Scientist: Our target is a UspA domain-containing protein from Pseudomonadota, and the binder is a 94-residue minibinder.

The target sequence is: MYKNILVAVDESNTSTLALNEAITYCKEHANTSLRIVHVGNEFFINWDGAPVYPEETEHSFKNAQLALLQNIELKLHEAQIANYETRLIETKPGTRVAEKIVEEASNWPANLIVLGTHGRQGFHHFLLGSVAEGVIRIAPMPVLLVRGK

The starting binder is: RTAYKLLLEIPKLAYEKLEEAEEKGEEVDFDDIIDKVFEGEGGEIFEEFANHPKFKKMFSDDTLDEIYDFYANFTYLMLKLSKKEFKKVLKLNQ

Modelled complex:
């Protein structure tokens, strides 16, 4: 029986399937809590004091990352899931995303991590994405991987 | 200066594929576009990026897969920009 379920999300379709699986579990089991996490990047790339892109582009990047979580909140509301929290974890370039996911899961704490496998690899193959592989290697709690097709 | 122009090469290639898909009336899938760029012409660009002195310093403790994820995510967010915003970024780095 899982009580505290962390879902790691991004813009991928398998991430959406992972969220749906967690929603289904919470609808079938009373007294469950969801925490939805997106590990986002801050692209403050500065070469010797010169900005790489205009300031409004930074706002556009941040808004795109926040919009992901806002859409998820709408979905949770439509599914009548009340016991949840969404988090954007902003990270510097070079951050190990899997480590941030597991750190958040450990600190809450989570009983289960749910994430998609994300199939970015070639035709007719189901490969683990680098984030899913990293989480499996280091997570001290059960991990549910959700695969498309 | 040269380093940040390298950063924008894969987004440029990805944007070209985005425009091609839109001209054909095809449904756009940013992850598919990005994967195809990295599997094709972008593979050598990625190798140059991962080994560039400025980026190597930034990612000194990261694996190649983690560097890939950074670059793929940056490219994804660049594709989310409007055409006007995308061109602005290119002009700043000329």
């Amino acid at each position: 029986m899982y009580k505290n379920i962390l879902v790691a999300v991004d813009e991928s379709n398998t991430s959406t399937l992972a969220l749906n699986e967690a929603i289904t579990y919470c609808k079938e089991h009373a007294n469950t809590s969801l925490r939805i996490v997106h590990v986002g990047n801050e692209f403050f790339i500065n070469w010797d004091g010169a900005p790489v892109y205009p300031e409004e582009t930074e706002h556009s990047f941040k808004n795109a990352q926040l919009a992901l979580l806002q859409n998820i909140e709408l979905k949770l509301h439509e599914a009548q899931i009340a016991n949840y929290e969404t988090r954007l974890i902003e990270t510097k370039p070079g951050t190990r995303v899997a480590e941030k996911i597991v750190e958040e899961a450990s600190n809450w704490p989570a009983n289960l991590i749910v994430l998609g496998t994300h199939g970015r690899q070639g035709f007719h193959h189901f490969l683990l994405g680098s984030v899913a592989e990293g989480v499996i290697r280091i997570a001290p709690m059960p991990v549910l991987l959700v695969r498309g097709k | 200066r040269t380093a940040y122009k390298l950063l924008l090469e894969i987004p440029k290639l990805a944007y070209e594929k985005l425009e091609e898909a839109e001209e054909k009336g095809e449904e756009v899938d940013f992850d598919d576009i990005i994967d195809k760029v990295f599997e094709g012409e972008g593979g050598e660009i990625f190798e140059e990026f991962a080994n560039h002195p400025k980026f190597k310093k930034m990612f000194s403790d990261d694996t190649l897969d983690e560097i890939y994820d950074f670059y793929a995510n940056f490219t994804y967010l660049m594709l989310k920009l409007s055409k006007k915003e995308f061109k602005k970024v290119l002009k700043l780095n000329q």

What is the site like?

Colleague: It is mostly loops and helices, mixing aromatic side chains with charged and polar ones. Every structure and binding effect here is computed, not measured.

Scientist: Would swapping the starting design for the D62→L variant improve binding?

Colleague: Yes, a predicted improvement, and it becomes the running best. In the binder loop before helix 4, aspartate touches the target's G94, while leucine also reaches R96. A nonpolar side chain probably suits glycine's exposed backbone and arginine's aliphatic stem. Elsewhere, binder A3 and D35 gain contacts with target W47 and Q121, respectively.

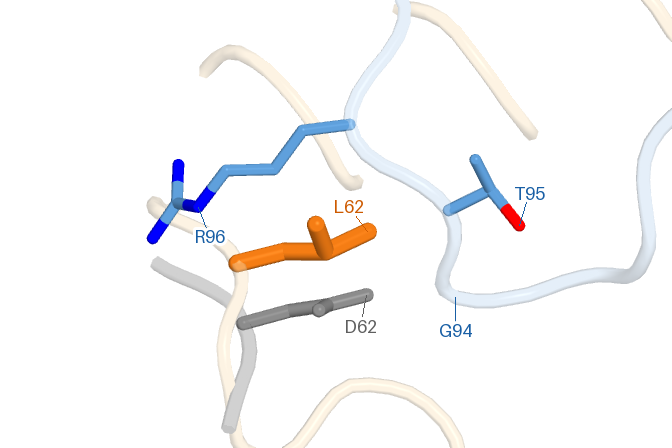
D62→L near target G94, T95 and R96, with the old side chain gray, the new one orange and target residues blue. Only one of the repeated predictions is pictured each time, with dashes for its possible hydrogen bonds; the text counts only contacts that most of the models share.

Scientist: Is the D65→P variant a weaker or stronger partner?

Colleague: Apparently neither, in the predictions, so L62 remains our only change. This helix 4 aspartate only grazes the target's S130, and proline meets F126 instead. There may be little to lose here.

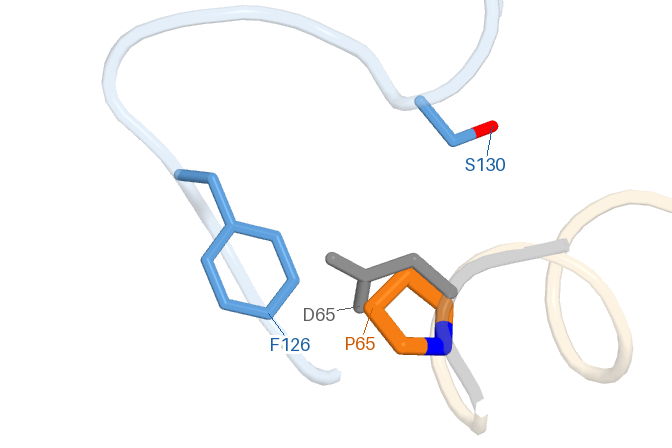
D65→P with target F126 and S130.

Scientist: Does K54→Y damage binding?

Colleague: It doesn't; predicted binding is stable, and we keep lysine. From helix 3, either side chain lies against the target's W47, so a ring seems to add little over lysine's long carbon chain.

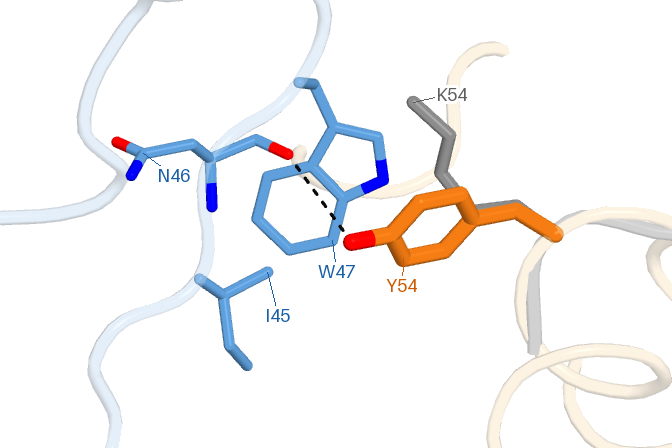
K54→Y with target I45, N46 and W47.

Scientist: Evaluate Y76→N: better, worse or equivalent?

Colleague: Equivalent, as modelled, and it is not adopted. The helix 4 tyrosine rests against the target's E11 and R120. Asparagine hydrogen-bonds to both, while some binder contacts elsewhere lapse. The ring appears dispensable.

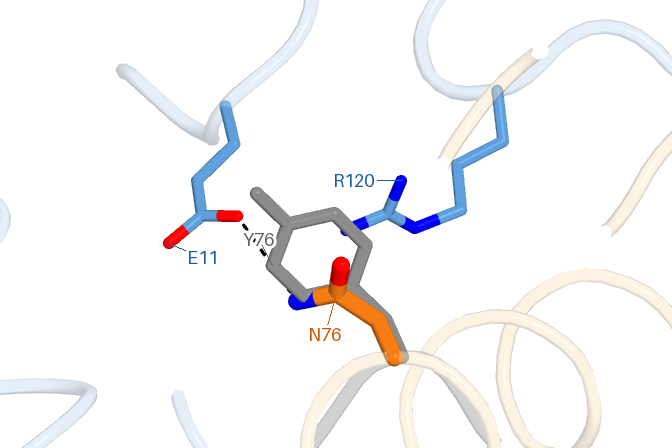
Y76→N with target E11 and R120.

Scientist: Would Y4→Q together with Y76→V improve on the running best?

Colleague: Yes, a predicted improvement, and both are carried forward. In helix 1, glutamine keeps the target's W47 but gives up V52; at 76, valine keeps E11 but gives up R120. Binder L7 now reaches W47, and binder D31 gains target S12 and a hydrogen bond to N13's backbone. Smaller side chains may let their neighbours settle closer, but neither substitution can be credited alone.

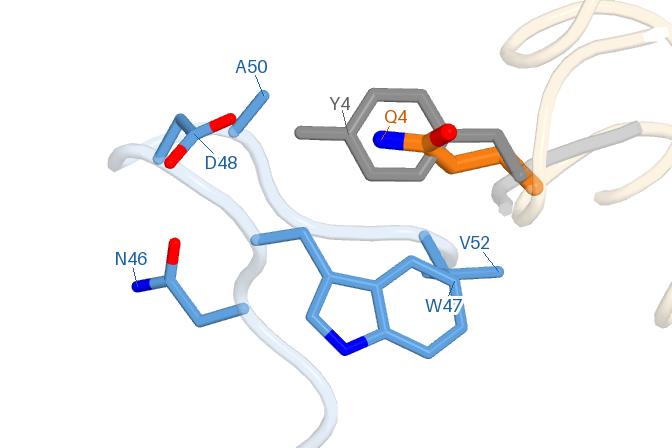
Y4→Q with target W47, D48 and V52.

Scientist: Is the variant with N73→Y and E85→V a weaker or stronger partner?

Colleague: Weaker, the predictions suggest, so we drop both. In helix 4, N73 hydrogen-bonds to the target's R120; tyrosine bonds to H38 and Q65 instead and lies against F43. In helix 5, valine still touches target T57 but cannot make glutamate's hydrogen bonds to T57 and S60. Either loss could outweigh the new contacts.

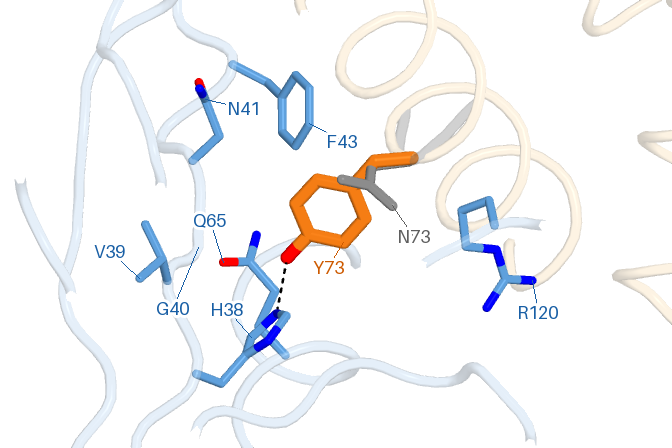
N73→Y with target H38, F43, Q65 and R120.

Scientist: Assess whether T2→S damages binding.

Colleague: It doesn't; computed binding is stable, and threonine stays. At the binder's N-terminal tip, neither residue has a lasting contact with the target.

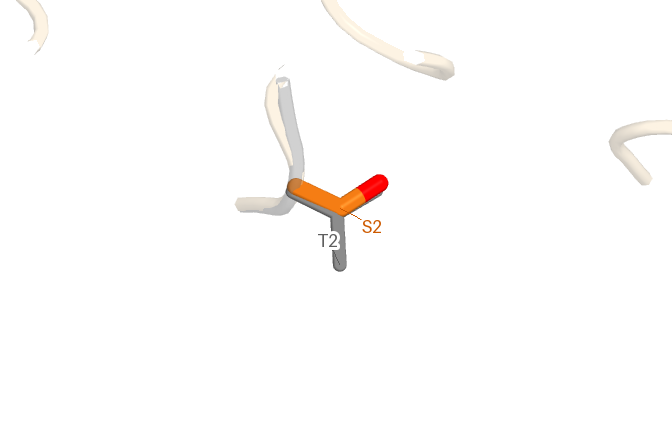
T2→S, with no target residue close enough to draw.

Scientist: Is M58→I better, worse or equivalent?

Colleague: Equivalent in the model, so we keep methionine. Both hydrophobic side chains reach from helix 3 to the target's W47 and P93. Binder L7 loses touch with W47, at no evident cost.

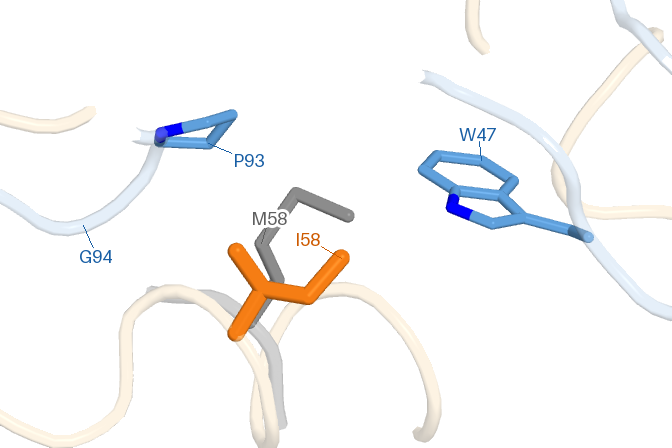
M58→I with target W47, P93 and G94.

Scientist: Would swapping in F46→I be an improvement?

Colleague: No, it's predicted to be a lateral change, and is set aside. In helix 2, isoleucine meets the target's F123 just as phenylalanine does, suggesting that this contact needs no second ring.

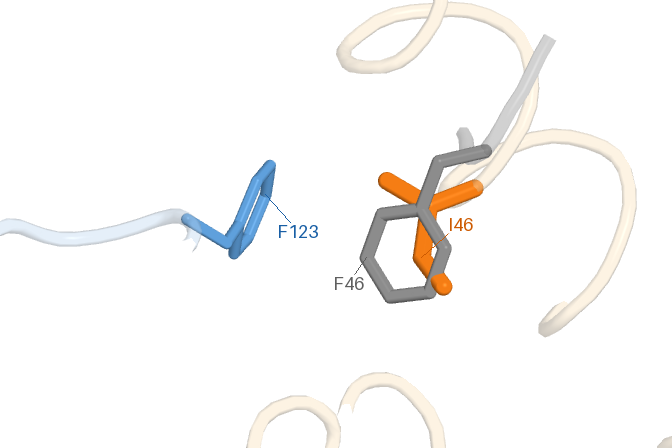
F46→I with target F123.

Scientist: Does D69→N make a weaker or stronger partner?

Colleague: Apparently neither, as computed, so aspartate stays. Its hydrogen bond from helix 4 to the target's S130 gives way to glancing contacts with V97, S130 and V131. Binder D65 picks up a bond to S130, perhaps compensating.

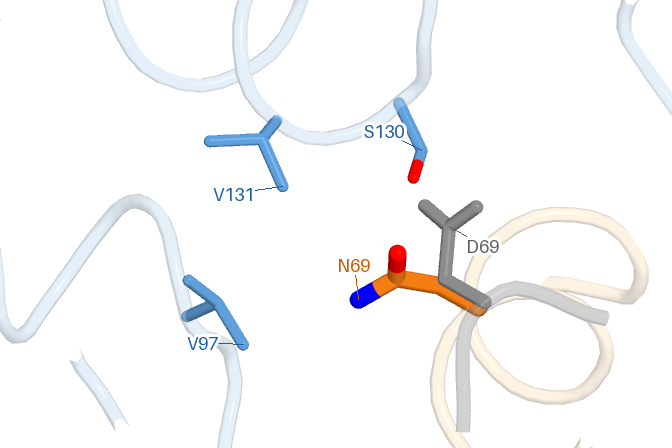
D69→N with target V97, S130 and V131.

Scientist: Does F74→H damage binding?

Colleague: It doesn't; modelled binding holds steady, and the running best stands. The helix 4 phenylalanine nestles against the target's F43 and F61. Histidine keeps F43, loses F61 and hydrogen-bonds to Y53, possibly an even trade.

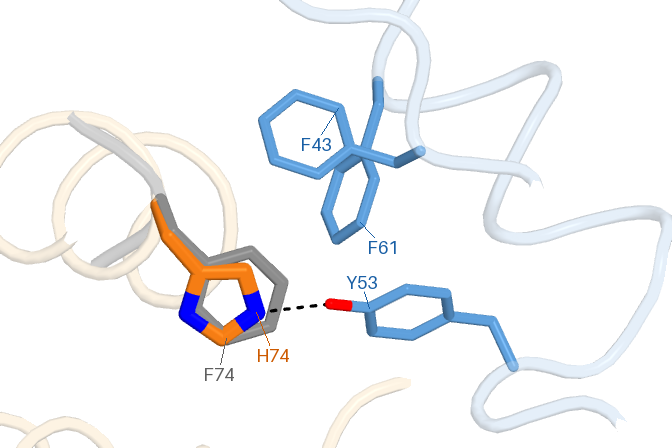
F74→H with target F43, Y53 and F61.

Scientist: Evaluate D31→E with K80→Y.

Colleague: A worse binder, by prediction, so neither is kept. In helix 2, the longer glutamate retains the salt bridge to the target's R120 but loses aspartate's contact with S12 and hydrogen bonds to N13. In helix 4, tyrosine replaces lysine's salt bridge to target E11 with a hydrogen bond and also touches A64. Poorer polar pairing at either position could be responsible.

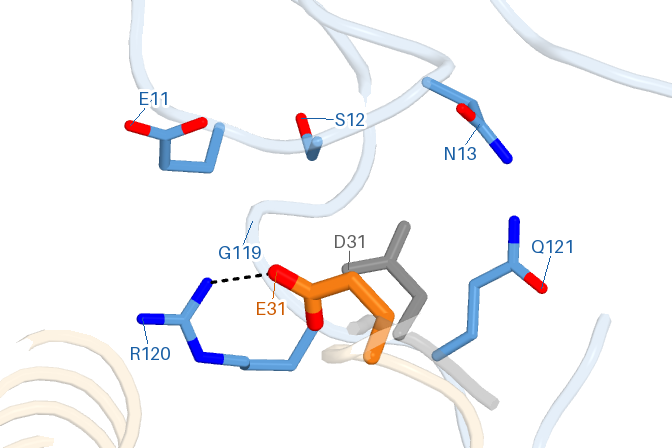
D31→E with target S12, N13 and R120.

Scientist: Would E66→R improve on the running best?

Colleague: No, a predicted setback, and we keep glutamate, which forms a salt bridge from helix 4 to the target's R96. Arginine bonds to the backbone of target T95 instead. Binder D61 gains a salt bridge to R96 but loses its backbone hydrogen bond there, and binder L62 loses R96 too. Reversing the charge probably unsettles this patch.

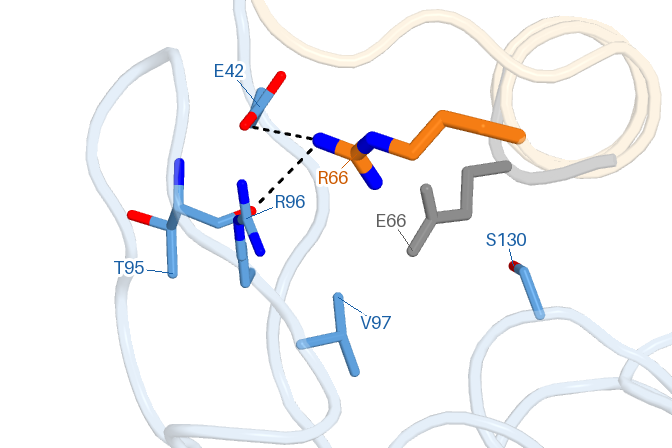
E66→R with target T95 and R96.

Scientist: Is the L77→F variant weaker or stronger?

Colleague: Weaker, it appears from the model, so leucine stays. From helix 4, both touch the target's F43, F61 and Q65, and phenylalanine adds A64. Binder L7 also shifts from target W47 to I45. The contacts don't clearly explain the loss, though the ring may be too bulky.

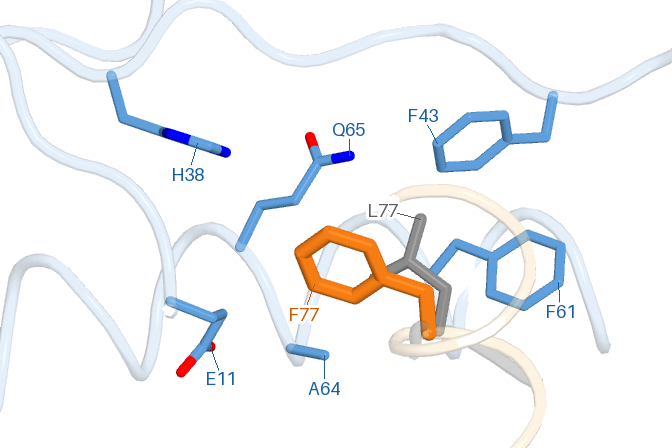
L77→F with target F43, F61, A64 and Q65.

Scientist: Assess whether K88→R damages binding.

Colleague: It doesn't; binding is expected to be stable, and we retain lysine. Either positive side chain on helix 5 lies against the target's P54 and forms a salt bridge with E56.

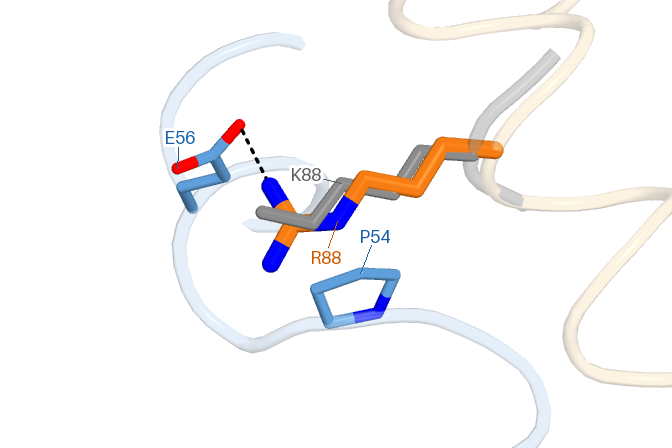
K88→R with target P54 and E56.

Scientist: Is L7→F with E66→R better, worse or equivalent?

Colleague: Worse, as predicted, so both are dropped. In helix 1, phenylalanine trades the target's W47 for I45 and V52. Arginine at 66 again forfeits the salt bridge, this time placing its positive charge near target R96. Since E66→R is unfavorable alone, we cannot blame L7→F.

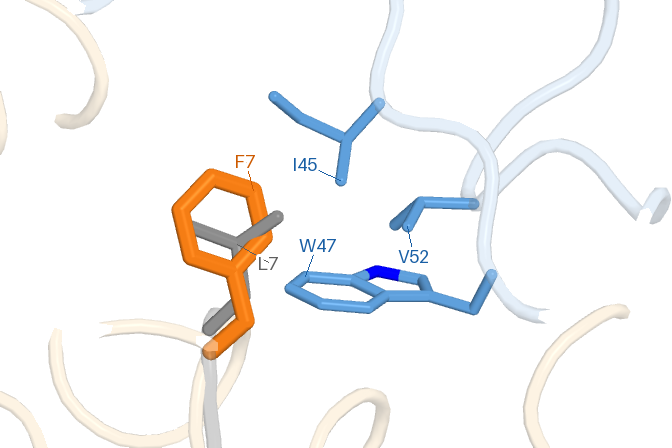
L7→F with target I45, W47 and V52.

Scientist: Would swapping in Y68→A and F74→Y be an improvement?

Colleague: No, the predicted change is lateral, and neither is adopted. Both sit in helix 4. Alanine gives up tyrosine's contact with the target's F123. Tyrosine at 74 keeps target F61, loses F43 and, like histidine, hydrogen-bonds to Y53. Both may be tolerated, or their effects may cancel.

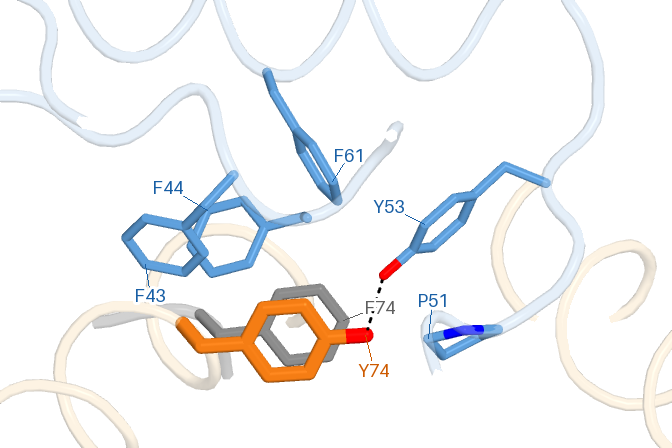
F74→Y with target F43, Y53 and F61.

Scientist: Which design is best overall?

Colleague: The one carrying Y4→Q, D62→L and Y76→V. It is predicted to be a far better binder than the start, with a confidently modelled interface.

Its sequence is: RTAQKLLLEIPKLAYEKLEEAEEKGEEVDFDDIIDKVFEGEGGEIFEEFANHPKFKKMFSDLTLDEIYDFYANFTVLMLKLSKKEFKKVLKLNQ

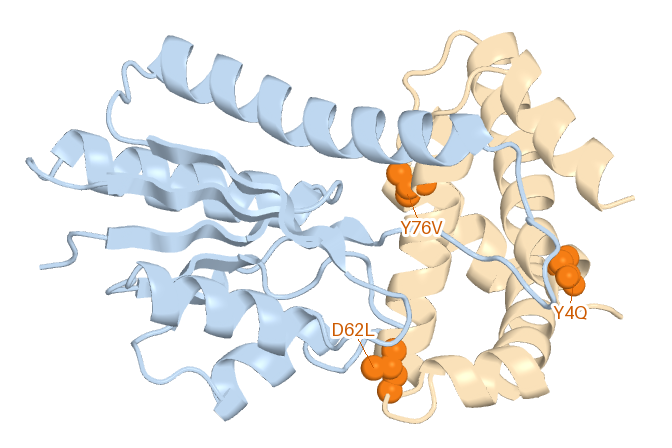
The final complex, with the target pale blue, the binder pale orange and side chains that differ from the start as orange spheres.

Scientist: What does this target want from a binder?

Colleague: The predictions favor nonpolar cover for its rings. Binder L7, F55 and M58 surround target W47; F70, F74, L77 and M78 cover the F43 and F61 patch; and V89 and L92 meet Y53. Several of these are never varied, so their importance is inferred from contacts. Leucine is favored over aspartate at binder 62, and glutamine at 4 with valine at 76 over the original tyrosines.

The favored design also pairs charges: binder E66 with target R96, D31 with R120, K80 with E11, and lysine or arginine at 88 with E56. Binder N73 and E85 add hydrogen bonds. Positions 46, 54, 58 and 74 tolerate the alternatives tried.

The predictions argue against arginine at 66, phenylalanine at 77, and the combinations N73→Y with E85→V and D31→E with K80→Y. Touching more of the target is not enough; they seem to favor side chains that fit the space and preserve its polar partnerships.